Substitutions in a nanobody designed against an archaeal heavy-metal-associated domain protein

Target, the heavy-metal-associated domain protein: MRVWNVKMEKIFQIEGMHCESCAKIIKMELEGKVNKILIDYKKGIAKIEFDEKIISEKQIKGVIENSGYKVK

Starting nanobody, numbered sequentially along the chain: QVQLQESGGGLVQPGGSLRLSCAASGDISHIDKMGWYRQAPGHQRELVAVKHEKKPPDYTESVKGRFTISRDNARKMVYLQMNSLKPEDTAVYYCNAQENDKDESEDEFDFYWGQGTQVTVSS

Here is the predicted structure of the unmutated complex.
């Protein structure tokens, strides 16, 4: 049985993210857990690259929501 | 591009010591901070220690007084001296580097990771 490395890239739609400092808060909460974050706070989206062996999509959603935002 | 390679992991008994090394290659002139994270099975990867260029090191509470991070920019190295190791320190340890924010309007954050080195503290 083999364990495969899985790198994922997902776009998260985030309600409540309307300013540059919102992007920095999300960066602070995810910086130890993911590989890359590209945030467009004006469109309310975050494109996140992550390794599913390290963190799941559900866990990322949880981190963002615990910061006071809502993920659609 | 920055590439990171860890070494120094292994099996030790409780109370023992290990020194982890991380060699960086590529252009590190835009790197704001370097540090160590760890991940135990079933847990999220957590901060262990981080060193900015101009700030004192910062450590997670459970390792304060036992672990020491040091950084040698001339040799492109970061180290983690781990003393008084405990079974709860068992994890894969990852070297990390993070770039300065180059353009706030785009808010792109690249995090560079090594492949990890296993540390096992077994009674």
């Amino acid at each position: 049985m083999r364990v495969w490395n899985v790198k994922m890239e997902k776009i998260f739609q985030i309600e409540g993210m309307h300013c540059e400092s919102c992007a920095k808060i999300i960066k602070m909460e995810l910086e130890g857990k993911v590989n890359k974050i590209l945030i467009d706070y004006k469109k309310g989206i975050a494109k996140i690259e992550f390794d599913e062996k390290i963190i799941s999509e559900k866990q990322i959603k949880g981190v963002i929501e615990n910061s006071g935002y809502k993920v659609k | 591009q920055v590439q990171l390679q860890e070494s120094g992991g292994g099996l030790v008994q409780p109370g023992g010591s290990l020194r982890l090394s991380c060699a960086a290659s590529g252009d590190i002139s835009h790197i704001d901070k370097m540090g160590w994270y760890r991940q135990a099975p079933g847990h999220q990867r957590e901060l262990v220690a981080v060193k900015h260029e101009k700030k004192p090191p910062d450590y997670t509470e459970s390792v304060k007084g036992r672990f020491t991070i040091s950084r040698d920019n001339a040799r492109k190295m970061v180290y983690l001296q781990m003393n008084s190791l405990k079974p709860e320190d068992t994890a894969v340890y990852y070297c990390n580097a993070q770039e300065n924010d180059k353009d706030e309007s785009e808010d792109e954050f690249d995090f560079y990771w090594g492949q990890g080195t296993q540390v096992t503290v077994s009674s």

All structures and binding outcomes here are computed predictions, not measurements.

The first variant carried F111L, in the nanobody's CDR3. F111 lay against the target's helix residues K27 and E31, loop residue V34 and strand residues N35 and I37, and its backbone hydrogen-bonded to that of N35. The binder bearing F111L was predicted to stick to the target far worse than the baseline, at this point the starting design. No reliable binding pose emerged. Leucine is hydrophobic but smaller than phenylalanine and not flat, so it may have been a poor match for the space between helix and strand. F111 stayed.

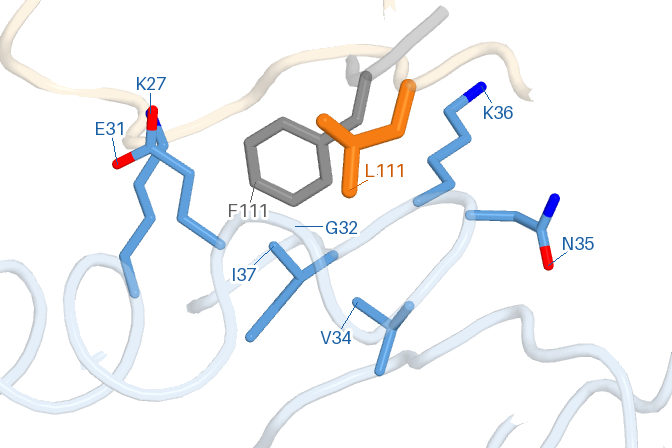
F111L beside target K27, E31, V34, N35 and I37, with the old side chain gray, the new one orange and the target's residues blue. Each close-up shows one of several predicted models, with close polar atoms joined by dashes; a bond that most other predictions lack is treated as absent in the text.

Next came F109D, also in CDR3. F109 rested on the target's K27 and I37 and made a backbone hydrogen bond with I37. Predicted binding by this variant trailed the baseline by a wide margin, and the complex could not be placed with confidence. An aspartate near a lysine can look attractive, but much of a lysine side chain is hydrocarbon. Putting a small charged group against that and an isoleucine probably gave up useful nonpolar contact, and the substitution was dropped.

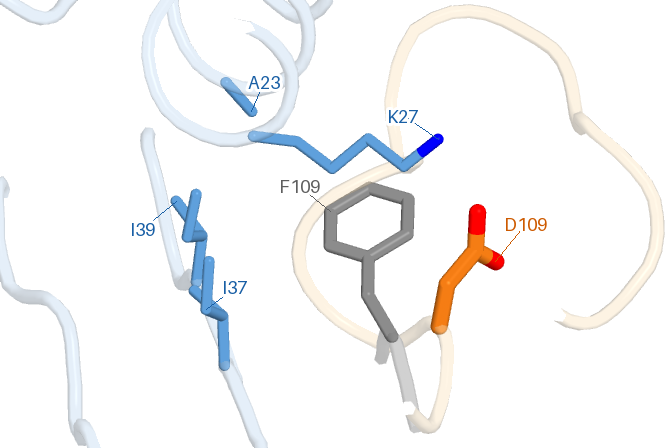
F109D laid onto the earlier design's pose, with target A23, K27, I37 and I39.

F109W replaced the same phenylalanine, the one on target K27 and I37, with tryptophan. The calculation suggested much better binding. W109 kept those contacts and the backbone bond to I37, and also reached A23 and K24 on the target's helix, while the binder's D107 lost its contact with A23. The larger ring likely covered more of the nonpolar surface between helix and strand, which fits the result with aspartate too. This variant became the baseline.

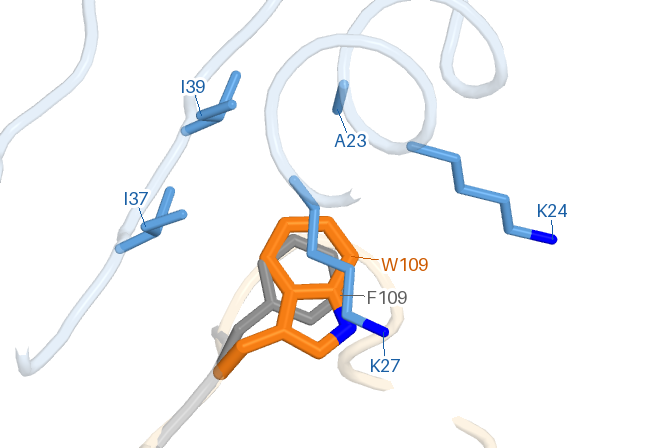
F109W with target A23, K24, K27, I37 and I39.

On that background, F111D put an aspartate where the phenylalanine had met target K27, E31, V34, N35 and I37. This binder was predicted to hold the target far less well than the baseline. It adopted a different pose, in which D111 formed a salt bridge with the target's K47. A carboxylate was probably unwelcome beside V34, I37 and the acidic E31, and a salt bridge in another pose was no sign that the original interface had improved. The substitution was discarded.

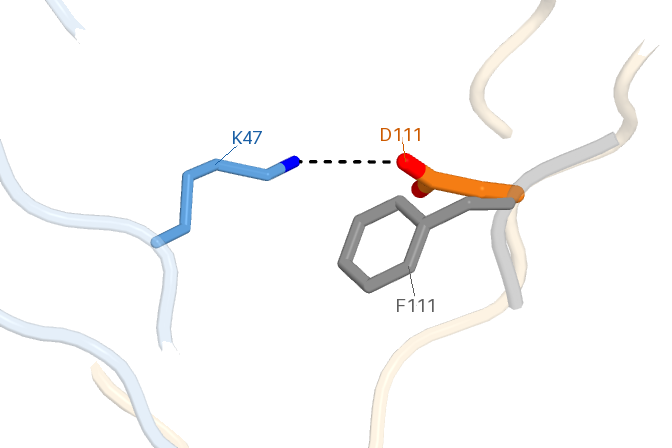
F111D with target K47, the old binder laid onto the variant's pose.

D110A changed the CDR3 residue between the two aromatics, which in the baseline leaned on the target's K36. Computed binding fell short of the baseline. A110 only grazed N35 and K36, and the binder's framework residue Q39 no longer packed against target I54. Alanine presumably offered too little reach, and it also removed a negative charge near a lysine, although the baseline showed no salt bridge between the two. D110 was retained.

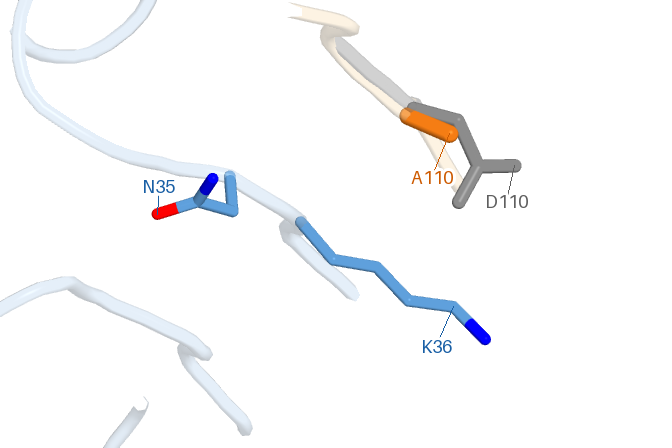
D110A with target N35 and K36.

F111T tried threonine in place of the ring that spanned the target from K27 and E31 to V34, N35 and I37. The prediction pointed to far poorer binding, with no dependable pose. Threonine is short and partly polar, so it probably could not bridge helix and strand as the ring did. The baseline stood.

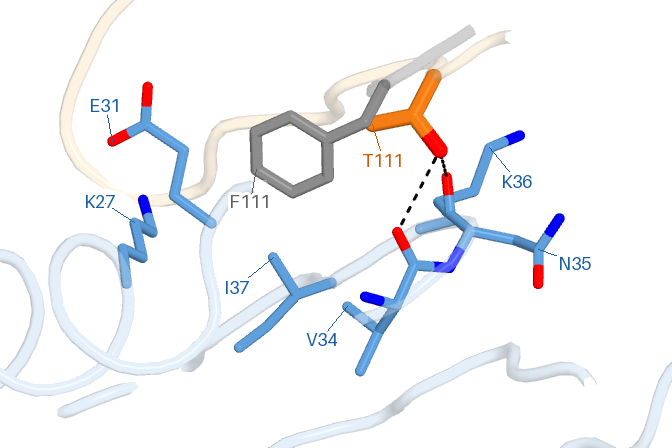
F111T with target K27, E31, V34, N35 and I37.

Q98G removed a CDR3 side chain that, in the baseline, hydrogen-bonded to the target's K27 and E31. The binder bearing Q98G was expected to stick much worse than the baseline. G98 made no lasting contact with the target. A glutamine amide can both donate and accept hydrogen bonds, which suits a neighboring lysine and glutamate. Losing those bonds may explain the drop, but glycine also loosens the backbone and could have unsettled CDR3. Q98 was kept.

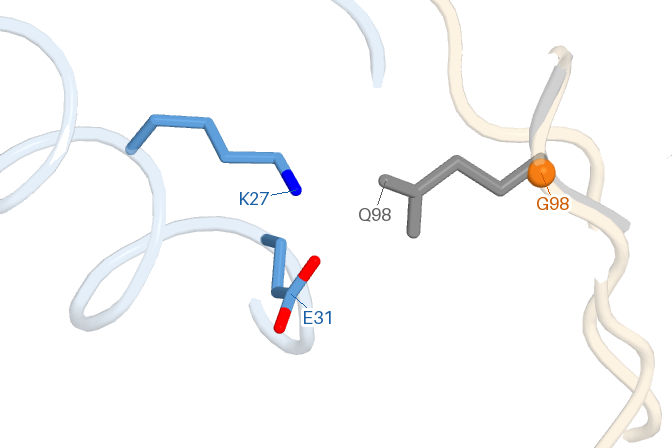
Q98G with target K27 and E31.

K33R was a substitution in CDR1. The binder's K33 formed a salt bridge with target E31 while sitting close to the like charge of target K27. Predicted binding resembled that of the baseline. R33 remained near K27 but no longer made the salt bridge, which suggests that this particular ion pair contributed little, or that its loss was offset in some way the contacts did not show. The lysine stayed.

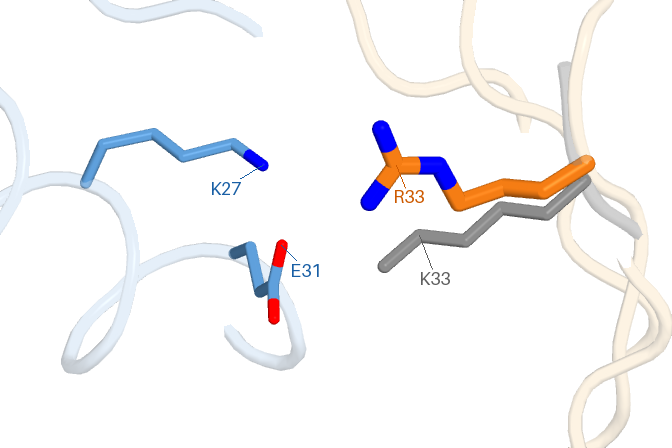
K33R with target K27 and E31.

D107M went back to CDR3. D107 touched target I39 and shared a backbone hydrogen bond with it, but its negative charge lay close to the target's E20. Modelling the substitution suggested better binding. M107 kept both interactions with I39 and also packed against E20 and Y41, although the binder's W109 lost contact with A23 and K24. Methionine probably helped both by removing the charge repulsion and by laying a nonpolar side chain against an isoleucine and a tyrosine. The variant carrying F109W and D107M became the baseline.

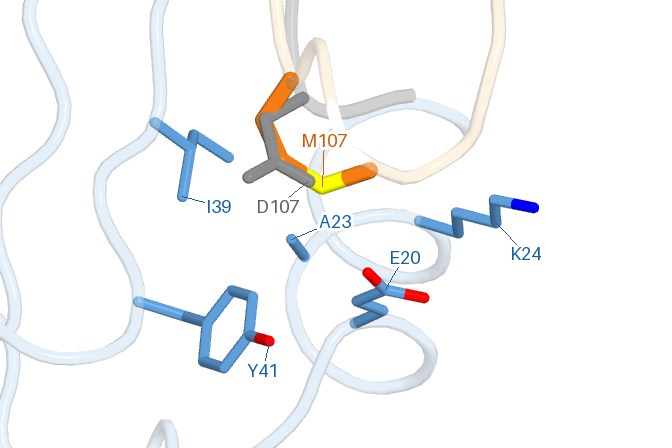
D107M with target E20, A23, K24, I39 and Y41.

F111I placed a branched hydrophobic residue where the phenylalanine contacted target K27, E31, V34, N35 and I37. This binder was predicted to stick less well than the new baseline. I111 preserved the backbone bond to N35 and most of the packing, but did not reach K27. Elsewhere the binder's D110 gained a salt bridge with target K36, while its Q39 lost a hydrogen bond to the backbone of target I54 and its Y94 lost contact with that residue. The smaller side chain seemed to fill the site incompletely. The contacts did not explain why isoleucine held a pose when leucine, on an earlier background, had not. F111 remained.

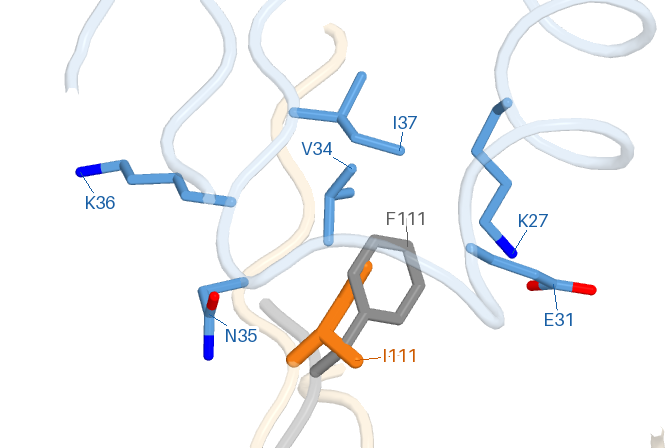
F111I with target K27, E31, V34, N35 and I37.

F111Y added a hydroxyl to the ring that sat among target K27, E31, V34, N35 and I37. Computed binding by the tyrosine variant trailed the baseline. Like isoleucine, Y111 kept the backbone bond and the other packing partners but lost K27, and the binder's K33 was no longer close to that lysine either. An aromatic ring alone was evidently not enough. The hydroxyl may have needed room or a polar partner that the site did not offer, and the substitution was not kept.

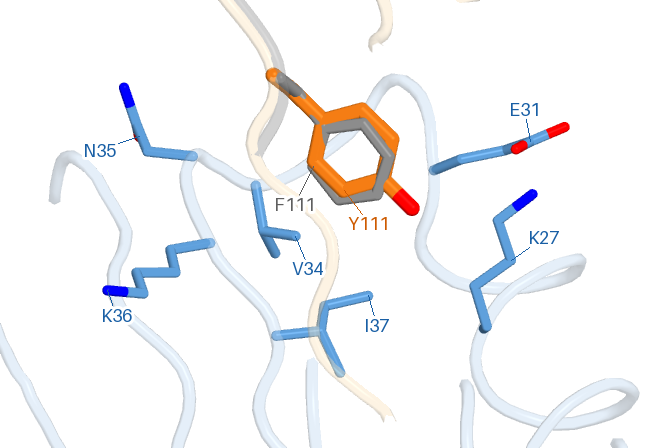
F111Y with target K27, E31, V34, N35 and I37.

M107L exchanged the methionine lying on target E20, I39 and Y41 for leucine. The calculation suggested essentially unchanged binding. L107 touched the same residues and made the same backbone bond with I39. That supported the idea that this position benefited from an uncharged, hydrophobic side chain of moderate size, with no special need for methionine. M107 stayed in the baseline.

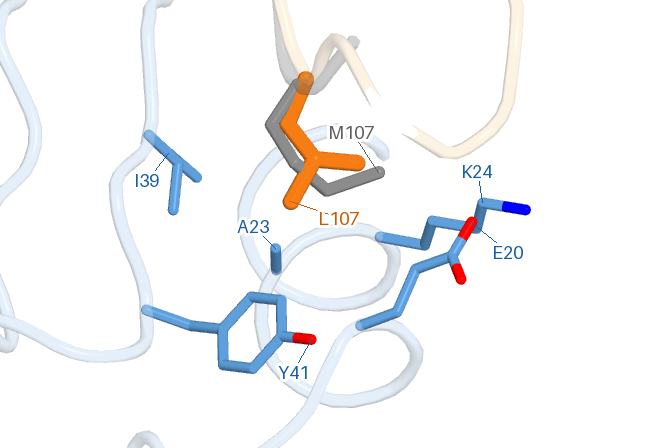
M107L with target E20, I39 and Y41.

F111N substituted a small amide for the ring packed on target K27, E31, V34, N35 and I37. The binder bearing it was predicted to stick far worse than the baseline, and no trustworthy pose was found. As with aspartate and threonine, a short polar side chain probably could not replace the ring's broad nonpolar contact. The phenylalanine was retained.

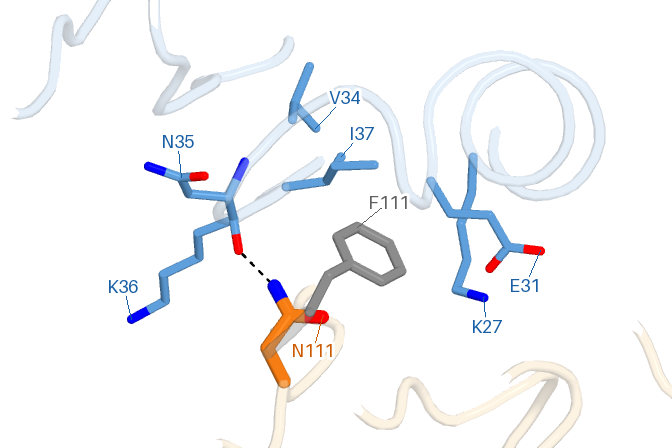
F111N with target K27, E31, V34, N35 and I37.

H30G removed a CDR1 histidine that had no persistent contact with the target. Predicted binding was about level with the baseline. G30 made no steady contact either, and although the binder's Y94 lost its packing on target I54, that had no evident cost. Position 30 appeared to lie outside the interface, and H30 was left in place.

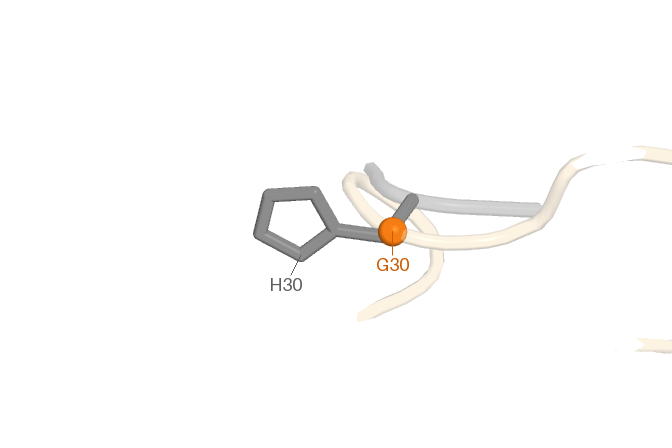
H30G, with no target residue close enough to be drawn.

K55Y changed a CDR2 lysine that likewise had no regular partner on the target. Modelling suggested binding much like the baseline's. Y55 did not engage the target, so its ring presumably had no target surface to cover. A salt bridge appeared between the binder's E46 and the target's K33 without a predicted benefit, and the substitution was not adopted.

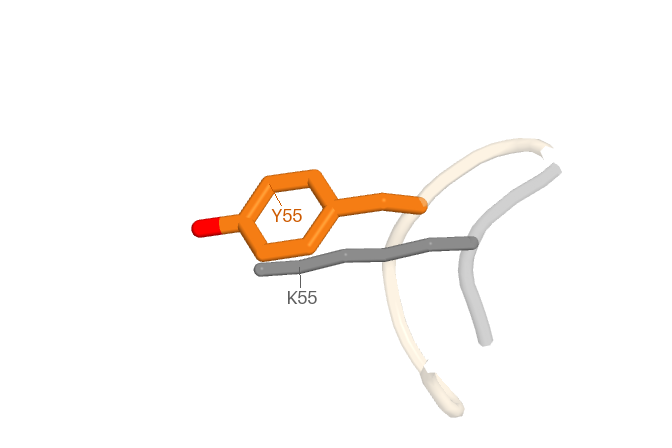
K55Y, with no target residue near enough to be shown.

E53T, also in CDR2, replaced a glutamate that made no stable contact with the target. This binder was expected to stick about as well as the baseline. T53 also stayed clear of the target, which probably explains the small effect. The binder's W109 regained contact with target A23 with no clear gain, and E53 was kept.

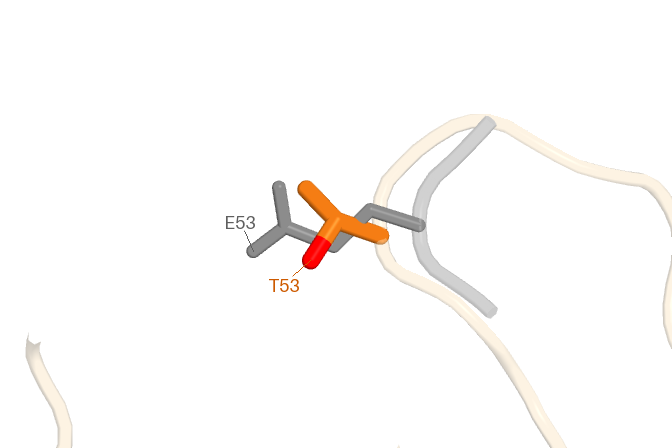
E53T, with no target residue within drawing range.

The best design overall carried F109W and D107M. It was predicted to bind far better than the starting nanobody, and its interface was modelled with confidence.

Final sequence: QVQLQESGGGLVQPGGSLRLSCAASGDISHIDKMGWYRQAPGHQRELVAVKHEKKPPDYTESVKGRFTISRDNARKMVYLQMNSLKPEDTAVYYCNAQENDKDESEMEWDFYWGQGTQVTVSS

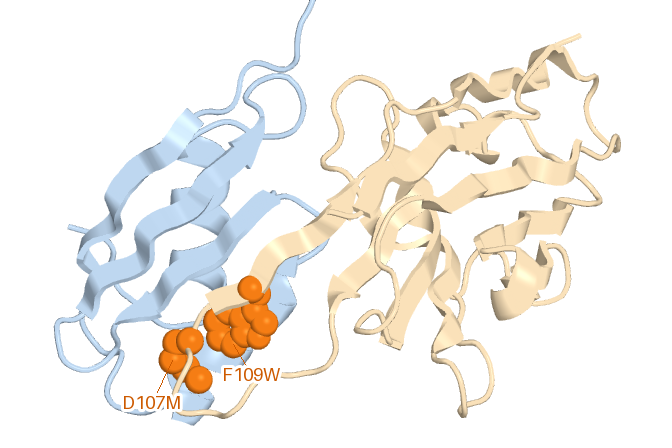
The whole final complex, with the target pale blue, the binder pale orange and the side chains that differ from the start, M107 and W109, as orange spheres.

Taken together, the predictions favor a CDR3 that runs along the target's strand, with binder residues 107, 109 and 111 making backbone hydrogen bonds to target I39, I37 and N35. Their side chains carry much of the interface. Position 111 did best with phenylalanine, ahead of every aliphatic, polar or charged replacement tried, and ahead of tyrosine. Position 109 favored a large aromatic, with tryptophan on target K27, I37 and I39 in the final model. Position 107 favored methionine or leucine against target E20, I39 and Y41.

Around that core, the predictions favor keeping the binder's D110 next to target K36, and keeping Q98, although Q98's hydrogen bonds did not persist in the final model. The binder's E108 paired with target K36, and its framework residues Y37, Q39, Q44, R45, Y94 and W113 met target loop residues G32, K33, V34 and I54, but none of those binder positions was varied. The CDR1 and CDR2 substitutions tried made little difference. What the predictions argue against is an acidic side chain at 107 beside target E20, a small or polar residue in either aromatic position, and cutting back the side chains at 98 and 110.